# Substitutions in an antibody against a Chryseobacterium peptidylprolyl isomerase

The target was a peptidylprolyl isomerase from Chryseobacterium, or possibly one domain of it. The site spanned helices, loops and strands, mixing exposed backbone with acidic and basic side chains.

Target sequence: MKKLFLVLSLFAVSFAMAQNVTKVEIQNPAMDVATPIAKDKIELYNQSFSKFVSALKASDKNAVSGLISEKVKNLVNEKMIQTLSGGISFDRKTEVYLSGYQKLIDNQTYPAIQYKYEDDKQNPPRDLITVIFENDGKILGVKPDYSK

The binder was an antibody Fv, numbered sequentially along each chain. Its residues are marked VH or VL; unmarked residues belong to the target.

Starting design: VH: QVQLQQSDAELVKPGASVKISCKASGYTSDDELIHWVKQKPEQGLEWIGYIILANGNTKYNEKFKGKATLTADKSSSTAYMQLNSLTSEDSAVYFCKMGDDFYWGQGTTLTVSS VL: DIVMTQSQKFMSTSLGNRVSVTCKASQNAGRQLAWFQQKPGQSPKTLIYSIRYRHSGVPDRFTGSGSGTDFTLTINNVQSEDLAEYFCQQRSWFPVTFGGGTKLEIK

Co-folded model of the target and the binder:
Amino acid sequence: MKKLFLVLSLFAVSFAMAQNVTKVEIQNPAMDVATPIAKDKIELYNQSFSKFVSALKASDKNAVSGLISEKVKNLVNEKMIQTLSGGISFDRKTEVYLSGYQKLIDNQTYPAIQYKYEDDKQNPPRDLITVIFENDGKILGVKPDYSK
Amino acid sequence: QVQLQQSDAELVKPGASVKISCKASGYTSDDELIHWVKQKPEQGLEWIGYIILANGNTKYNEKFKGKATLTADKSSSTAYMQLNSLTSEDSAVYFCKMGDDFYWGQGTTLTVSS
Amino acid sequence: DIVMTQSQKFMSTSLGNRVSVTCKASQNAGRQLAWFQQKPGQSPKTLIYSIRYRHSGVPDRFTGSGSGTDFTLTINNVQSEDLAEYFCQQRSWFPVTFGGGTKLEIK
Repeated sequence: MKKLFLVLSLFAVSFAMAQNVTKVEIQNPAMDVATPIAKDKIELYNQSFSKFVSALKASDKNAVSGLISEKVKNLVNEKMIQTLSGGISFDRKTEVYLSGYQKLIDNQTYPAIQYKYEDDKQNPPRDLITVIFENDGKILGVKPDYSK
Repeated sequence: QVQLQQSDAELVKPGASVKISCKASGYTSDDELIHWVKQKPEQGLEWIGYIILANGNTKYNEKFKGKATLTADKSSSTAYMQLNSLTSEDSAVYFCKMGDDFYWGQGTTLTVSS
Repeated sequence: DIVMTQSQKFMSTSLGNRVSVTCKASQNAGRQLAWFQQKPGQSPKTLIYSIRYRHSGVPDRFTGSGSGTDFTLTINNVQSEDLAEYFCQQRSWFPVTFGGGTKLEIK
């Protein structure tokens, strides 16, 4: 088994570089779904993601940066925006598929939501978007994930 | 339903300016992009840029910087495109569109003729 | 800029046949890939969005497929009202770019 440090490093890089699928293996986050996220927090996080998608549609780097956690704000650039824009279908409505909590390499636990597209009738869904949030709704990571 | 109503056809002389309007109704979000597109029969479709009704933010195709100026009046739900220093190359049908790819205006024909 | 190429400028077919309109991107065009139908004298109308999803009211005989750089609009059981020009668009990367169009004639 590869060392945990290497796997976590690749996961963090993959999260920031989410759309470079041919060069980096993208892993689904292992969420703890047993502890529910409060309804008012889900609404806060859904609003943050909706604004993030709108900022991507416009290729608005400043708007994206304003929605991103200070911990990862240095990763916001034109290439990151274009990479994520290529991996998210802007024209399709999303809905919450799974929600829960994700432990990251800093040993902190963060709220996480997996979104599916509303028009995706497969189970499990063909395409997912996993978003990790700060408790205040700032975005720590966005990971589009496609089934084979 | 979202509807986009564009201003009437224009016949103008070279060197003039024209301002084409696009009035939006039936939308639920004013932070959507209103795109402008030029269509010539022999050259197909070209994207000019977008504007957002909510805040007036724009992005332009480099090819149209200096030619086109996009503005918006949120209170009337109207986007505008001004075309400057007109030449025969500007003769085309101009469309606005909203809701990503779903809603197109009826088009505004611009004829630049001496 | 991502160049979208529709190599077939004109296609002719008969009622009931199946036709495929192709669109090739100069580099990965992402997921904001749409197909439009434009009849003479009319505005474009959206057929397919996000590569393969039909817009409301579009008949099932229109399907979209592809990924990366290669995309196809397929029209099954061609009807007389399908006489139109068809073009693709990518909106994943700015500037937004369109294919040159494919005119379908029905004999």

All structures and binding outcomes here were computational predictions, and none was measured. Each candidate was built from, and compared with, the best design so far, called the reference.

## VH D31L and VL Y53K

VH Asp31 in CDR-H1 only grazed Ser54, while VL Tyr53 in CDR-L2 hydrogen-bonded to Arg92 and lay against it and Asp119. The candidate scored below the reference. Its binding geometry was uncertain; lysine near Arg92 may have been repelled, but either substitution could have been responsible.

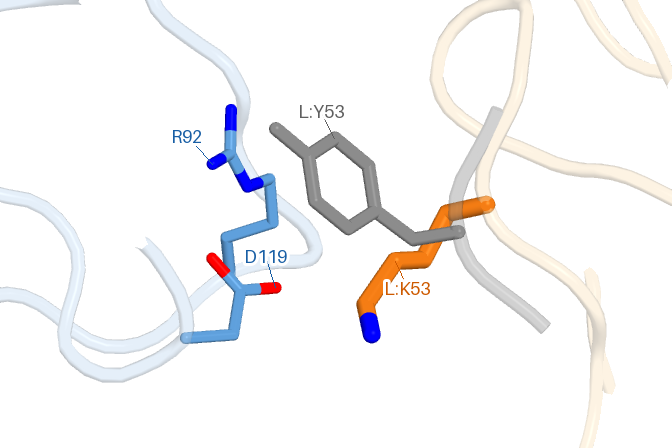
VL Y53K beside Arg92 and Asp119, with the old side chain gray, the new one orange and target residues blue. Here and below, any dashes link polar atoms that lie close in one sampled model; the discussion ignores those that don't recur across predictions.

## VL Y53Q

Glutamine now replaced the same tyrosine beside Arg92 and Asp119, with nothing else changed. Predicted affinity decreased. No reliable pose emerged, but the result suggested that a flexible polar side chain could not stand in for the aromatic ring.

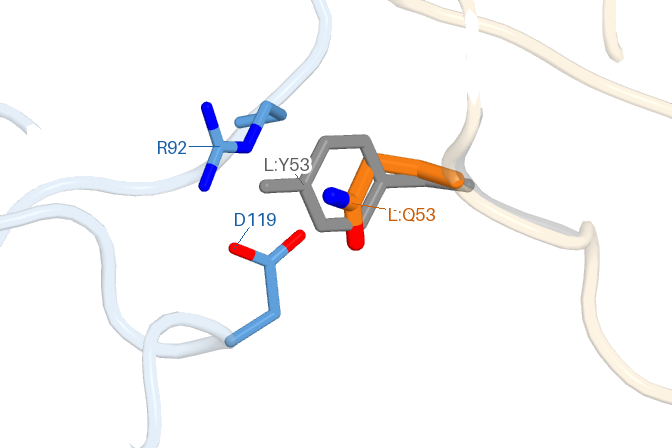
VL Y53Q laid onto the reference pose, near Arg92 and Asp119.

## VH K59F and VL Y49L

VH Lys59 in CDR-H2 brushed Ala58 and Ser59, and the framework residue VL Tyr49 rested against Asp91 and Arg92. This pair scored below the reference and could not be placed with confidence. Leucine may have covered less surface than tyrosine, though its effect was not isolated.

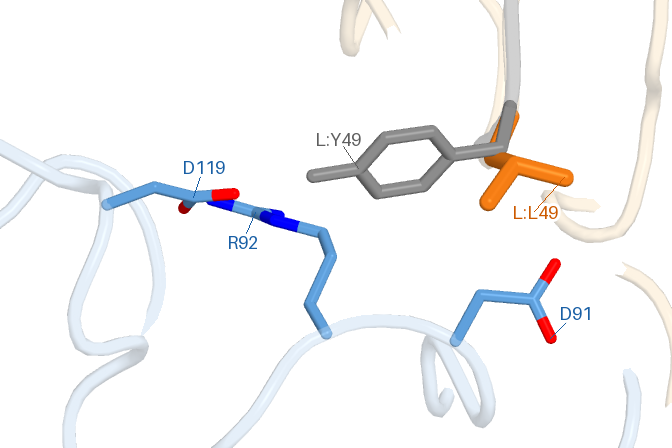
VL Y49L overlaid on the reference pose, with Asp91, Arg92 and Asp119.

## VL R31W

VL Arg31 in CDR-L1 formed a salt bridge with Asp127, hydrogen-bonded to Tyr146 and touched Gly87 and Tyr146. Its backbone also hydrogen-bonded to that of Gly86. With tryptophan, predicted affinity increased greatly, and this candidate became the reference.

Tryptophan kept the hydrogen bonds and extended the packing to Ile88, Ser89 and Asp127, while VL Ser50 gained a hydrogen bond to Ser89. The broad ring's fit apparently outweighed the lost salt bridge.

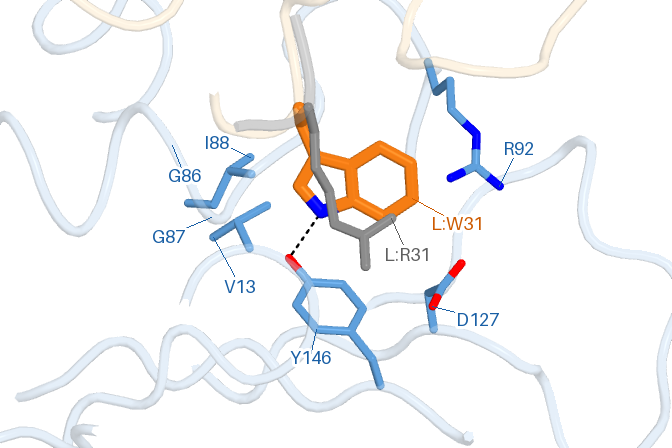
VL R31W among Gly86, Gly87, Ile88, Asp127 and Tyr146.

## VH N57Y and VL R91G

VH Asn57 in CDR-H2 scarcely reached Asp60, whereas VL Arg91 in CDR-L3 made a salt bridge with target Asp91. The candidate scored far below the reference, without a dependable pose. Losing the charge pair was a plausible cause, although the added tyrosine could have contributed.

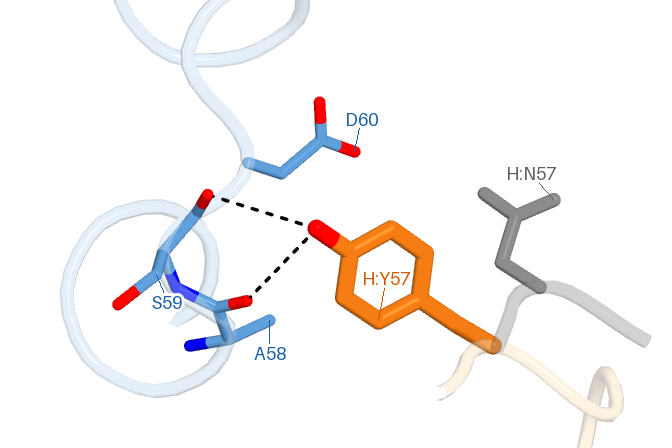
VH N57Y near Ala58, Ser59 and Asp60.

## VL Q32M

VL Gln32 in CDR-L1 hydrogen-bonded to the backbone of Ser85, Ile88 and Phe90, and leaned on Phe90. Predicted affinity decreased sharply, and the modelled complex was uncertain. Methionine is similar in size but has no amide, so those backbone bonds probably mattered.

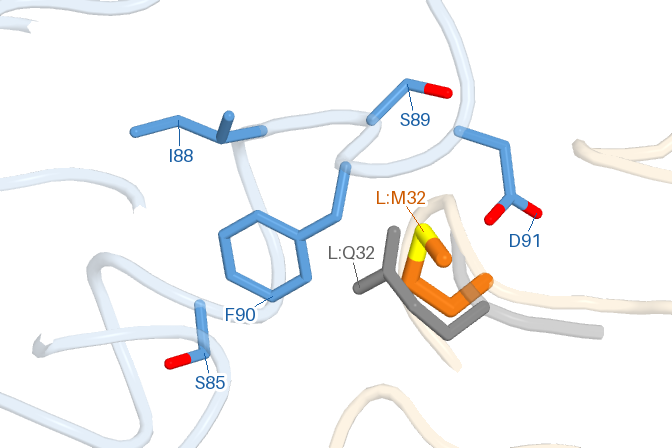
VL Q32M beside Ser85, Ile88 and Phe90.

## VL W31R and VL F94Y

VL Trp31 covered Gly87 through Ser89, Asp127 and Tyr146, while VL Phe94 in CDR-L3 contacted Ala58 and Ser59. Together, the substitutions scored below the reference.

VL Tyr94 added a hydrogen bond to the Lys57 backbone. However, the restored arginine only touched Gly87 and Tyr146, and VL Ser50 lost its bond to Ser89. Those losses likely outweighed any gain.

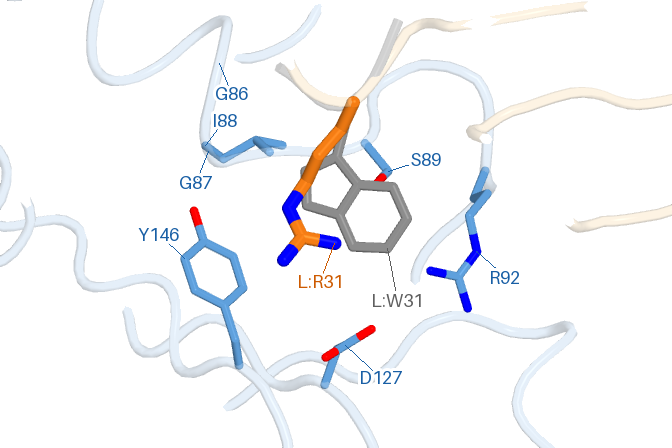
VL W31R with Gly87, Ser89, Asp127 and Tyr146.

## VL R52N

VL Arg52 in CDR-L2 formed a salt bridge with Asp127 but also sat near the like charges of Arg92 and Arg126. The asparagine candidate scored far below the reference and gave no trustworthy pose. The bridge was probably worth more than relief from nearby repulsion.

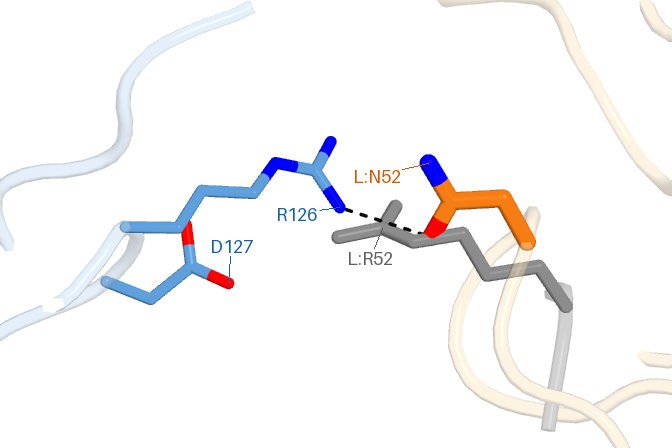
VL R52N near Arg126 and Asp127.

## VH D100T and VL W31Y

VH Asp100 in CDR-H3 paired with Lys57 while lying close to the similarly charged Asp91. VL Trp31 spanned the patch between Gly87 and Tyr146. A large decrease in predicted affinity followed, with the new contacts unresolved. Tyrosine may have filled that patch poorly, but this candidate could not separate the substitutions.

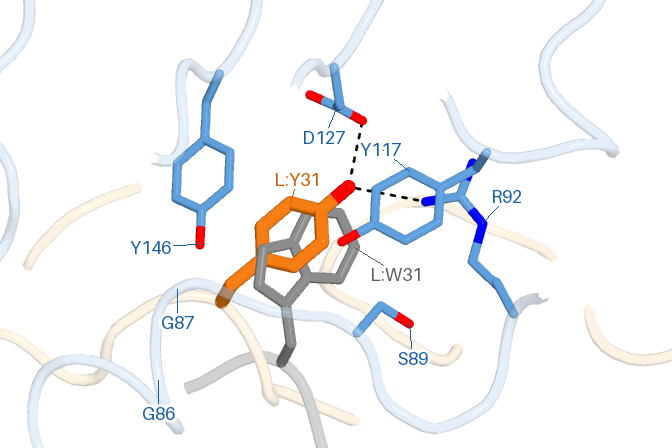
VL W31Y among Gly86, Gly87, Ser89, Asp127 and Tyr146.

## VL W31R and VL Y53R

Arginine replaced both VL Trp31, which lay against Gly87 through Ser89, and VL Tyr53, the partner of Arg92 and Asp119. Predicted affinity decreased steeply. No convincing pose was found, but the result agreed with earlier losses on removing either ring, and extra positive charge near Arg92 may have added to them.

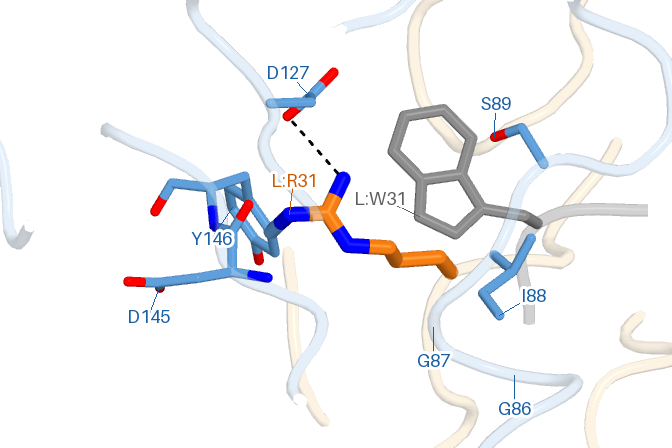
VL W31R beside Gly87, Ile88, Asp127 and Tyr146.

## VL W93I and VL F94Y

In CDR-L3, VL Trp93 rested on Gln82, and VL Phe94 on Ala58 and Ser59. This candidate scored above the reference, and both substitutions were carried forward.

Isoleucine retained the Gln82 contact, suggesting that a large ring was unnecessary there. Tyrosine kept its neighbours and again hydrogen-bonded to the Lys57 backbone. That bond may have helped, but neither substitution was tested alone.

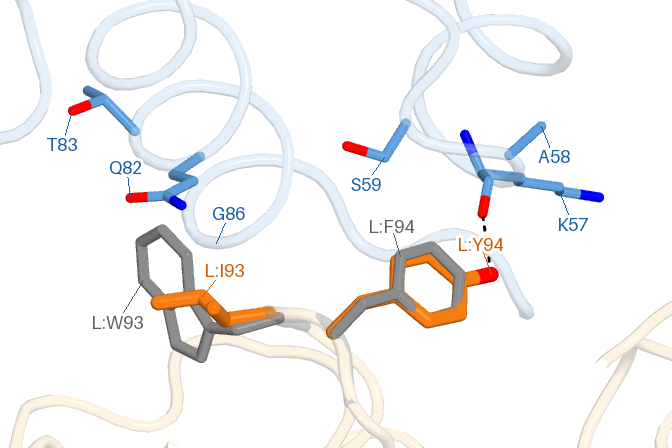
VL W93I and VL F94Y with Lys57, Ala58, Ser59 and Gln82.

## VL S50D

VL Ser50 in CDR-L2 hydrogen-bonded to Ser89 and nestled against Arg92. With aspartate, the design scored far below the reference, and its placement was unreliable. Although Arg92 offered an opposite charge, a carboxylate may have been too bulky here or too near Asp91.

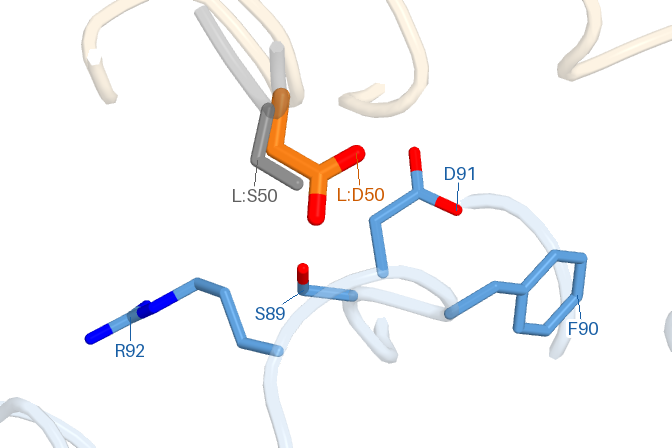
VL S50D laid onto the reference pose, beside Ser89, Asp91 and Arg92.

## VH F102H and VL R91I

Both original residues met target Asp91, VH Phe102 by packing from CDR-H3 and VL Arg91 through its salt bridge. Predicted affinity decreased greatly. The pose remained uncertain, but as with glycine, isoleucine offered no polar partner for Asp91, a possible shared cause.

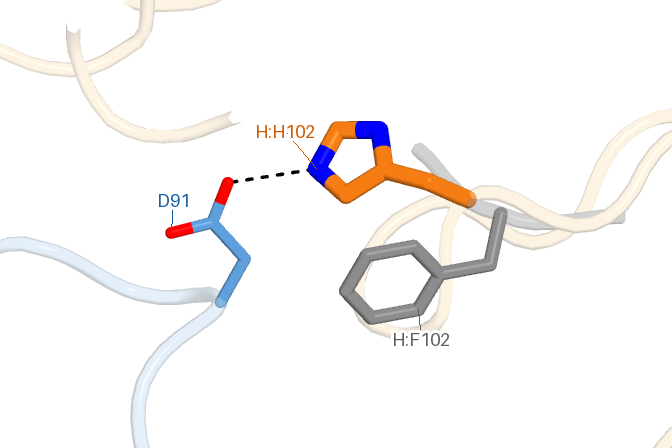
VH F102H next to Asp91.

## VL W31I and VL R91Y

VL Trp31 reached across to Asp127 and Tyr146, and VL Arg91 balanced the charge of Asp91. The candidate scored below the reference.

Isoleucine kept the Gly86 backbone bond and nearby packing but lost Asp127 and Tyr146. VL Tyr91 touched Phe90 and hydrogen-bonded to Asp91, perhaps partly replacing arginine. Elsewhere, VL Ser50 lost contact with Arg92 and VL Arg52 lost its salt bridge, so the cost may have been widely spread.

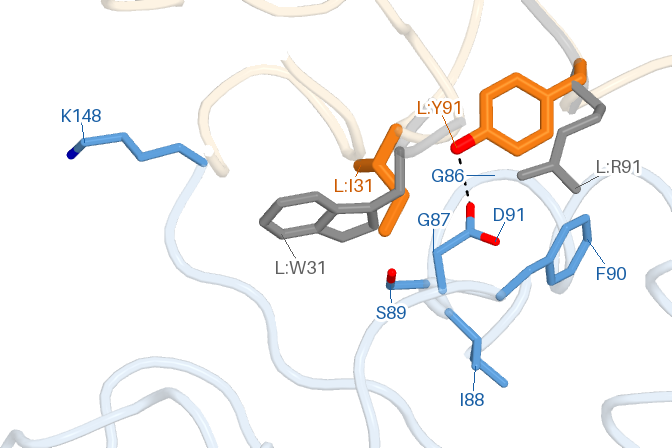
VL W31I and VL R91Y along Gly86 through Asp91.

## VH L33Q and VL G30K

VH Leu33 in CDR-H1 lay against Lys57 and Ala58, while VL Gly30 in CDR-L1 skimmed Gly86. The pair scored far below the reference, with no well-defined binding arrangement. Lost hydrophobic contact or crowding by lysine could have explained it.

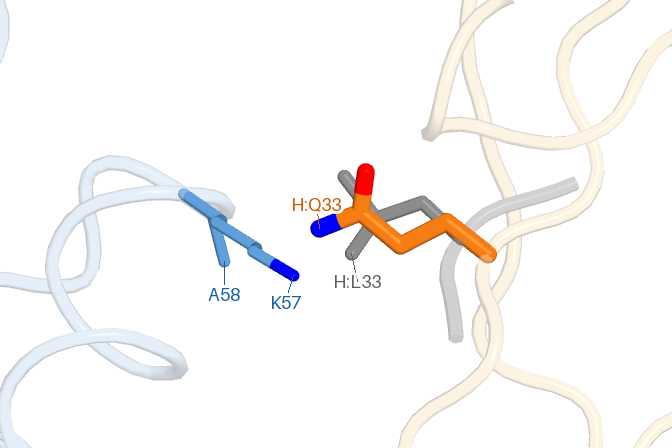
VH L33Q superimposed on the reference pose, near Lys57 and Ala58.

## VH D100T and VL H55F

VH Asp100 still bridged to Lys57 beside the like-charged Asp91, and VL His55 in CDR-L2 had no consistent target contact. Predicted affinity increased, and both substitutions were kept.

Threonine gave up the bridge and only grazed Asp91, while VH Asp101 gained a backbone hydrogen bond to Asp91. Less crowding of negative charge may have helped. VL Phe55 also lacked consistent target contact, so contacts could not explain any contribution from it. The earlier loss with VH D100T may therefore have reflected VL W31Y, though the backgrounds differed.

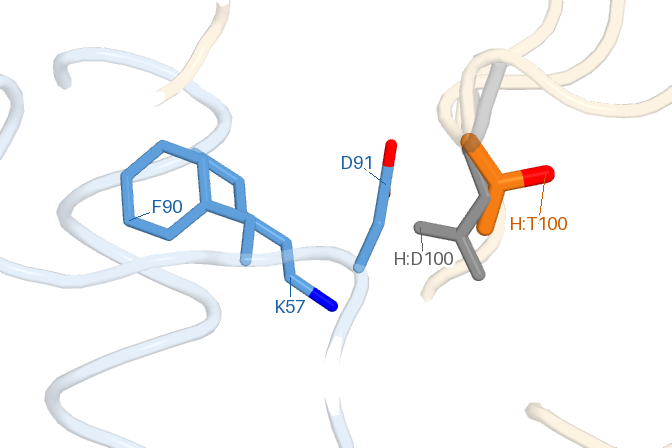
VH D100T with Lys57, Phe90 and Asp91.

## The final design

The best design combined VH D100T with VL R31W, H55F, W93I and F94Y. It scored far above the start and had a confidently predicted interface.

Final sequence: VH: QVQLQQSDAELVKPGASVKISCKASGYTSDDELIHWVKQKPEQGLEWIGYIILANGNTKYNEKFKGKATLTADKSSSTAYMQLNSLTSEDSAVYFCKMGTDFYWGQGTTLTVSS VL: DIVMTQSQKFMSTSLGNRVSVTCKASQNAGWQLAWFQQKPGQSPKTLIYSIRYRFSGVPDRFTGSGSGTDFTLTINNVQSEDLAEYFCQQRSIYPVTFGGGTKLEIK

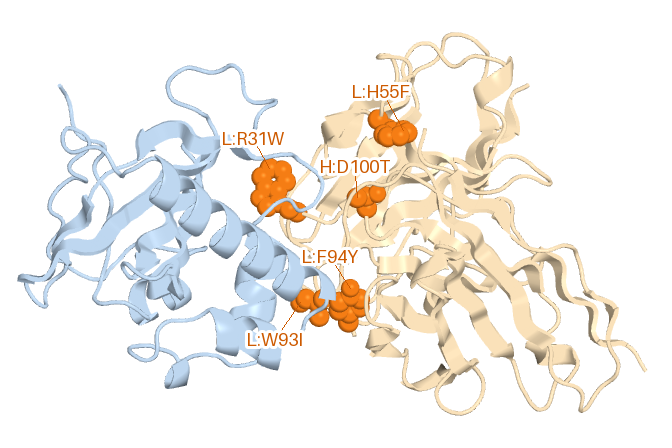
The final complex, with the target pale blue, the binder pale orange and side chains that differ from the start as orange spheres.

## What the predictions favored

VL carried most of the interface. The clearest preferences came from single substitutions: tryptophan at VL 31 for broad packing, glutamine at VL 32 for backbone hydrogen bonds, a small neutral serine at VL 50, arginine at VL 52 opposite Asp127, and tyrosine at VL 53 against Arg92.

Paired substitutions gave weaker support for keeping VL Arg91, VL Tyr49, VH Leu33 and VH Phe102. They also favored VL Ile93 together with VL Tyr94, and neutral VH Thr100 together with VL Phe55.

The predictions argued against shrinking the rings at VL 31 and 53, removing the amide that bonded to the target backbone, or adding negative charge near Asp91. Salt bridges needed judging individually: those from VL 31 and VH 100 were given up in higher-scoring designs, while every candidate that replaced VL Arg52 or VL Arg91 scored lower.